Client: What surface does this minibinder cover on its target, the factor H binding protein of Borreliaceae?

Target: MKRKCLLTIILLSLVSCGLSSKNKNSETSLLNIETNLLNTLDDNQKQALITFKDLLQDKKHLSILEKQQKSILEDLKANQKNYNLQDKLKKTLNSEYDKNQLNKLFDELGNIKTKQFLQQLHIILQSIKDGKPTNFASSNFNNLNQTLEQKKEQALKYIKDELYTDYYLYINGIQDANYFFERIMSLLES

Starting binder: LRELLQRLKDEKRSVIDQLNAALDAFDAAGGGEDIAIDARINSLLSELFDIRKNIDRAEEAIAAQQ

This is the structural model for those sequences.
Amino acid sequence: MKRKCLLTIILLSLVSCGLSSKNKNSETSLLNIETNLLNTLDDNQKQALITFKDLLQDKKHLSILEKQQKSILEDLKANQKNYNLQDKLKKTLNSEYDKNQLNKLFDELGNIKTKQFLQQLHIILQSIKDGKPTNFASSNFNNLNQTLEQKKEQALKYIKDELYTDYYLYINGIQDANYFFERIMSLLES
Amino acid sequence: LRELLQRLKDEKRSVIDQLNAALDAFDAAGGGEDIAIDARINSLLSELFDIRKNIDRAEEAIAAQQ
């Protein structure tokens, strides 16, 4: 049974990933996945990656997502015992959990789509910094008295909300990595 | 904006009703055996998060009108 050998290799890789602290056994291959990605990024993509990681660790947005989880559970008949909705929505973005899930997302996307995502994020952030309108930031929620700086702040808040929500849907298994990629890629086109 | 907010709240209620119906259908099917019901629940959840984001944005825009 050739699948038994594959399962054994997969389990050993998962154990090494879970013990990623001070051990030097086979974990170099998993670290090389992140290192190989970093070696292929240009400066703009590296900066976008740093910014994305900082956004995922923003405790203000984590608190907002947790309140939204609770609100959704209260609006639903959460006593549905056969469908464990509470477990499906319960995962949070913490430093230890986010690190493993972020690496898993990039592994599932592969290097080409990961680089495309980071390049797209750079372009979005640069457009906001340059004060250029984006479709989602300026459309249905127009505020007639906003200054340019207020519009930039709103656009930045909206892209943060999109990133957090799409990533949250991914880590809870509600949507897959390709959904996350396609949602983010669609944000640039105005 | 207040009319947009009310329409979003009505849409949210509709999605919640559909989601509760899908949860009832999952229980009636014996749980874990209906991939189509699970996919529908995931789609409705994704829609609910989008509606809730737009509600938050509408409320923020109303508060910013001063």

Consultant: Its two helices cover a hydrophobic stretch around the target's I72, L76, Y83 and L169, with charged residues such as D75 and E162 nearby, and extend to F141. The structures and binding effects are all computed, with no experimental test.

Client: Take L to M at position 23, where the helix 1 leucine touches the target's Q80 and Y83. Is it true that binding would be unaffected?

Consultant: No, predicted binding rises, and this variant becomes the reference, the best design so far, on which later mutations build. Methionine meets the target's L76 and Y83, and its flexible chain may fit better between them.

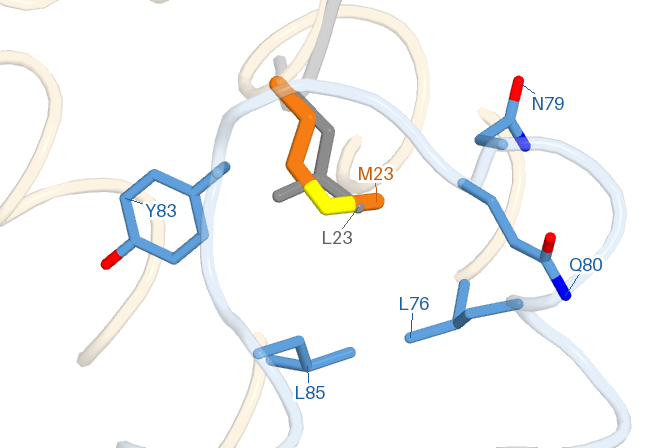
L to M at position 23 near target L76, Q80 and Y83, with the old side chain gray, the new orange and target residues blue. In every panel, a dashed line is a polar contact in that particular model; the discussion ignores those that don't recur across predictions.

Client: On helix 2, R52 hydrogen-bonds to the target's S71 and touches I72. Would a variant with R to Q at position 52 outcompete the reference?

Consultant: Yes, it is predicted to, so Q52 is kept. Glutamine retains both contacts and adds the target's Q68, while binder F49 gains the target's L65 and Q69. A smaller, neutral residue may let this region settle closer.

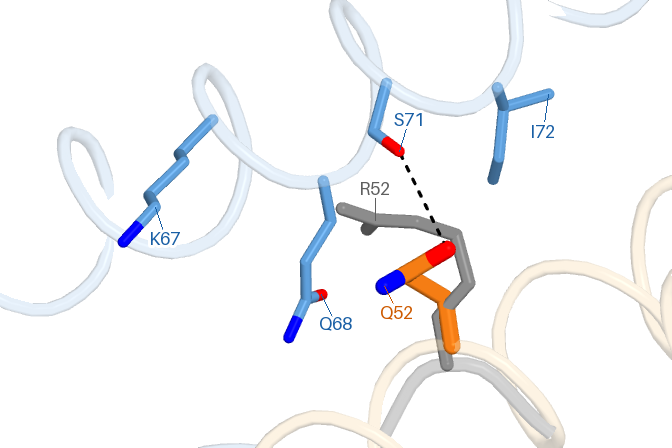
R to Q at position 52, beside target Q68, S71 and I72.

Client: Binder K53 lies along the target's D161, E162 and T165, hydrogen-bonding to Q68 and T165. Sort K to N at position 53: stronger, weaker or no change.

Consultant: A weaker predicted binder, so lysine stays. Asparagine keeps the hydrogen bonds but loses the packing, probably because it is too short to lie along this acidic patch.

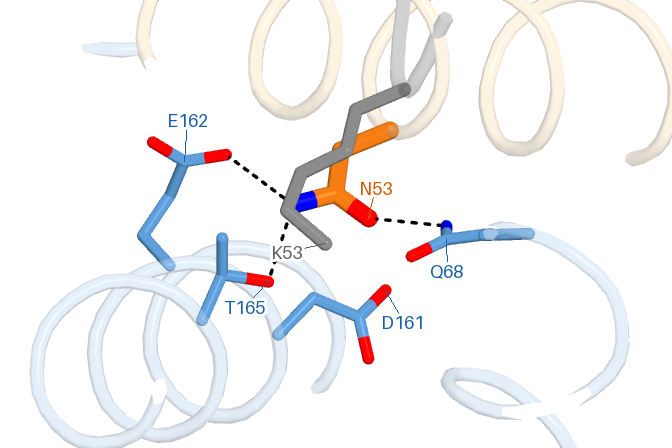
K to N at position 53, with target Q68, D161, E162 and T165.

Client: I only have budget for improvements. Does D to R at position 34 qualify? This helix 2 aspartate has no lasting target contact.

Consultant: It doesn't; predicted binding is flat, and the reference stands. Arginine finds no stable partner either, which may be why reversing the charge matters little.

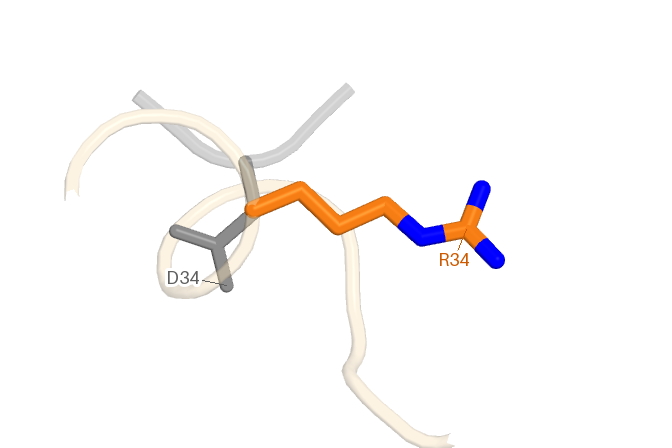
D to R at position 34, with no target residue close enough to draw.

Client: Now combine I to S at position 16, L to T at position 19 and D to R at position 34. On helix 1, I16 touches the target's D75 and L76, and L19 touches L76; D34 has no regular partner. Would binding be unaffected?

Consultant: No, it is predicted to rise, and all three enter the reference. S16 only grazes its old partners, T19 keeps L76, and R34 reaches the target's N82. Binder N20 gains hydrogen bonds to the target backbone at D75 and K77, perhaps because smaller neighbors let it approach. R34 made no clear difference alone, and no single mutation can be credited here.

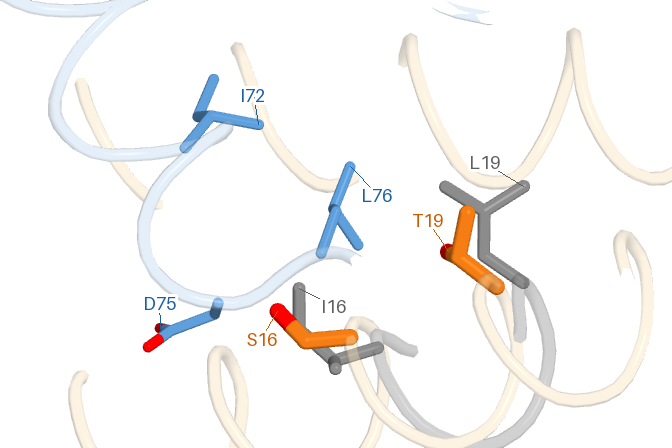
I to S at position 16 and L to T at position 19, near target I72, D75 and L76.

Client: Consider M to L at position 23, D to R at position 50 and K to Q at position 53. M23 touches the target's Q80, Y83 and L85. D50 pairs with the target's R183 and K53 with its E162, each also near a like charge. Would this variant outcompete the reference?

Consultant: Plausibly not; the predictions look evenly matched, so none is kept. Leucine holds the same contacts. R50 forms salt bridges with the target's E162 and D166 but sits against positive R183. Q53 trades its salt bridge and packing for hydrogen bonds to the target's T165 and D161 backbone. Gains and losses may cancel.

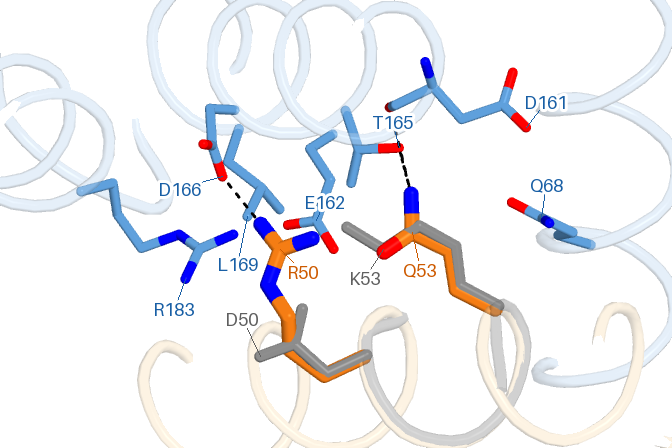
K to Q at position 53 and D to R at position 50, with target D161, E162, T165, D166 and R183.

Client: R13 on helix 1 forms a salt bridge with the target's D75. Which bin takes R to Y at position 13: stronger, weaker or no change?

Consultant: No predicted change, so R13 stays. Tyrosine rests against D75 instead. Binder K12 also pairs with that aspartate, possibly making this charge dispensable.

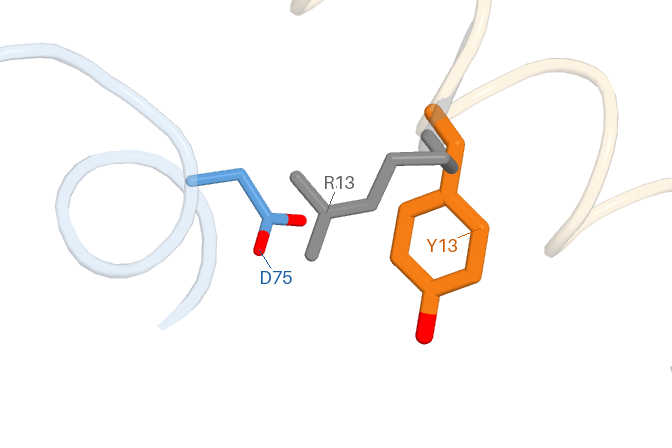
R to Y at position 13, beside target D75.

Client: F26 on helix 1 lies against the target's N82 and Y83. Does F to Y at position 26 earn a place in my budget?

Consultant: It doesn't; computed binding is level, and F26 remains. Tyrosine touches the same residues, so its hydroxyl seems to add nothing.

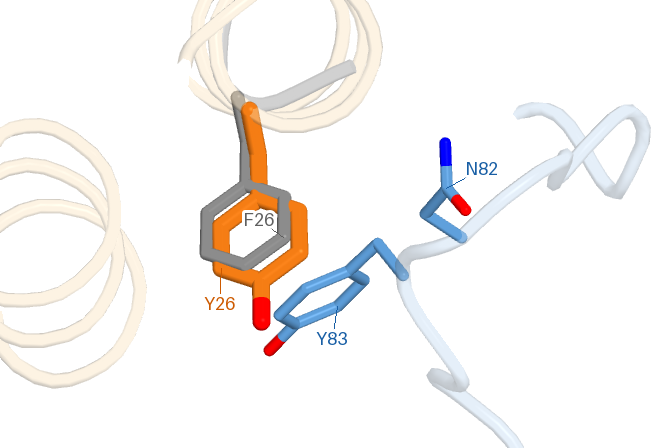
F to Y at position 26, with target N82 and Y83.

Client: Try K to R at position 12, S to A at position 46 and L to F at position 48. K12 bonds to the target's D75 and S71 backbone. On helix 2, S46 hydrogen-bonds to the target's Q175, and L48 touches its I72 and L76. Is it true that binding would stay the same?

Consultant: No, it is expected to drop, so the reference holds. R12 scarcely reaches D75, A46 touches Q175 without the hydrogen bond, and the bulkier F48 adds contact with D75. Lost polar bonds or crowding could be responsible, but the mutations aren't separated.

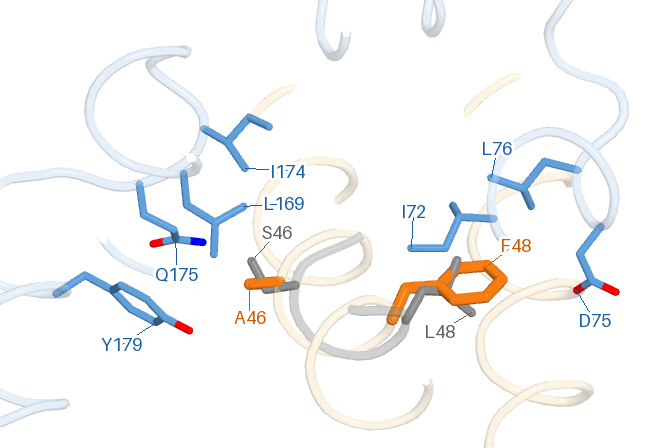
L to F at position 48 and S to A at position 46, near target I72, D75, L76 and Q175.

Client: A58 on helix 2 touches the target's F141. Would A to V at position 58 beat the reference?

Consultant: Plausibly not; they are modelled as about equal, and alanine stays. Valine meets the same ring, apparently gaining little from its extra bulk.

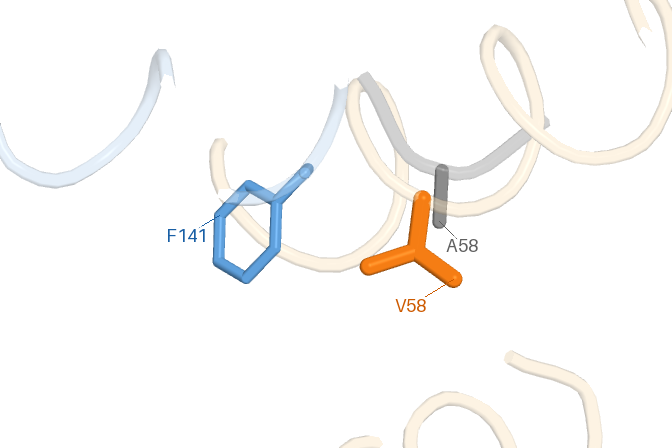
A to V at position 58, beside target F141.

Client: M23 sits against the target's Q80, Y83 and L85. Sort M to I at position 23: stronger, weaker or no change.

Consultant: No change is predicted, so methionine remains. Isoleucine keeps Q80 and Y83 but loses L85. In this background, the site seems to accept several aliphatic shapes.

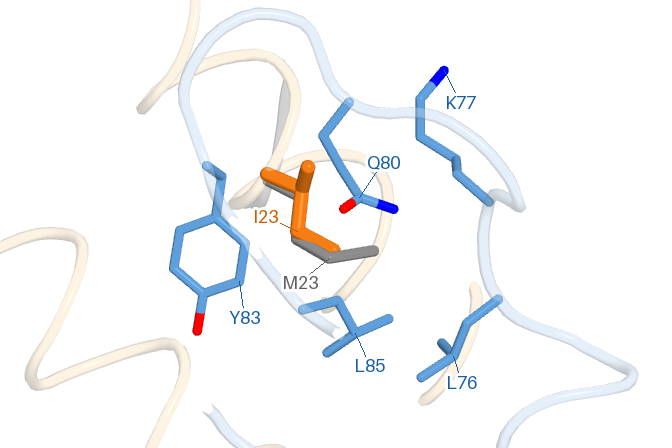
M to I at position 23, with target Q80, Y83 and L85.

Client: K12 on helix 1 has that salt bridge to the target's D75 and hydrogen bond to the S71 backbone. If I fund only gains, does K to A at position 12 qualify?

Consultant: It doesn't; predicted binding goes down, and K12 is retained. Alanine makes no lasting contact. The weaker variant containing R12 also loses these bonds, suggesting that placement of the charge matters.

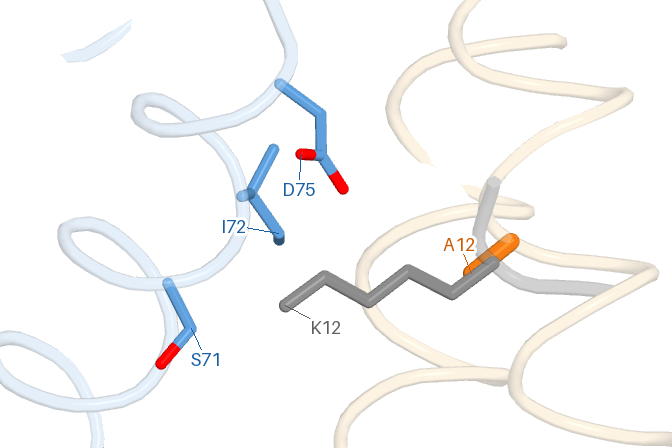
K to A at position 12, near target S71, I72 and D75.

Client: D27 on helix 1 nestles against a target loop, hydrogen-bonding to the backbone of K81, N82 and Y83. Would D to S at position 27 leave binding unaffected?

Consultant: Yes, essentially unaffected in the predictions, and D27 stays. Serine only touches N82, without those hydrogen bonds. The contacts don't explain why this costs so little.

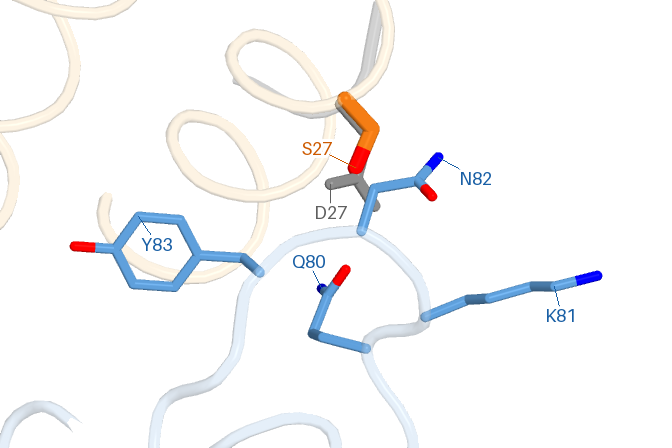
D to S at position 27, with target Q80, K81, N82 and Y83.

Client: R57 on helix 2 touches the target's F141 and Y158, bonds to the Y158 backbone and pairs with E162. Would R to F at position 57 outcompete the reference?

Consultant: Plausibly not; predicted binding is similar, so R57 is kept. Phenylalanine loses the polar bonds but lies against the target's F141, Q154, K157 and Y158, and that broader packing may compensate.

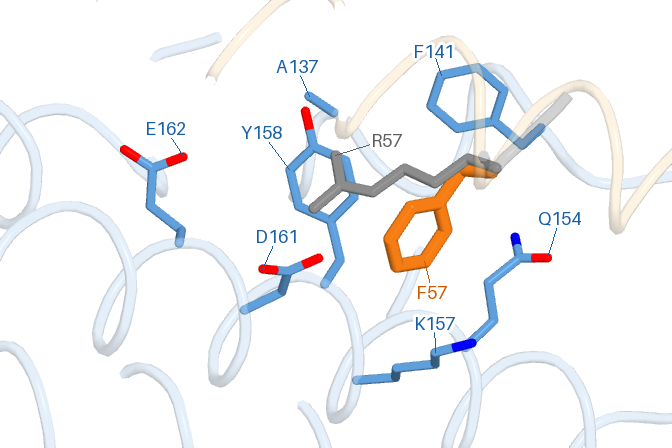
R to F at position 57, among target F141, Q154, K157, Y158 and E162.

Client: K53 runs along the target's D161, E162 and T165, with a salt bridge to E162. Is K to R at position 53 stronger, weaker or unchanged?

Consultant: Unchanged, as modelled, so lysine stays. Arginine loses the salt bridge and T165 but still lies against D161 and E162. Set beside asparagine, this suggests length matters more than that particular bridge.

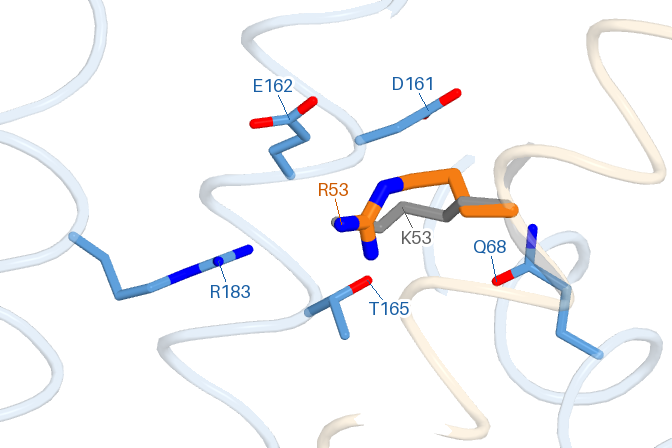
K to R at position 53, with target D161, E162, T165 and R183.

Client: Which design is best overall?

Consultant: The one carrying S16, T19, M23, R34 and Q52, which is predicted to bind far better than the start.

Its sequence: LRELLQRLKDEKRSVSDQTNAAMDAFDAAGGGERIAIDARINSLLSELFDIQKNIDRAEEAIAAQQ

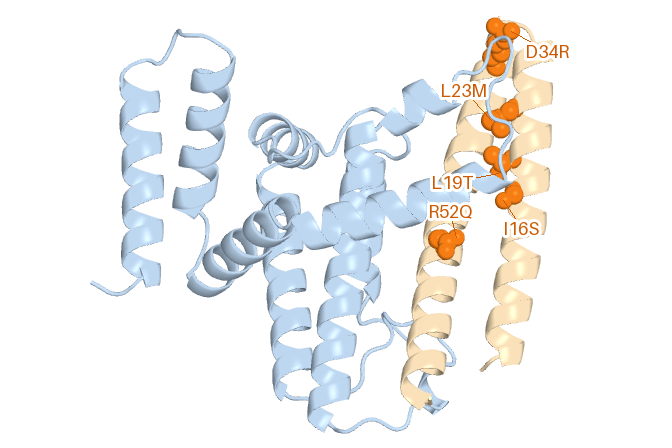
The whole complex, with the target pale blue, the binder pale orange and side chains that differ from the start as orange spheres.

Client: What does this target want from a binder?

Consultant: The predictions favor a hydrophobic center with well-placed polar residues around it. An aliphatic residue at binder position 23 and an aromatic one at 26 meet the target's Y83. Binder L45, L48 and F49 cover the target's I72, L76, L85 and L169, though none is varied alone.

Around them, the predictions favor lysine at 12 for the target's D75, glutamine over arginine at 52, and a long side chain at 53 for the acidic patch. Small polar residues at 16 and 19 are favored as a set with R34. Positions 13, 27, 57 and 58 tolerate the mutations tried, without gain. Avoid alanine at 12, asparagine at 53, and the combination of R12, A46 and F48.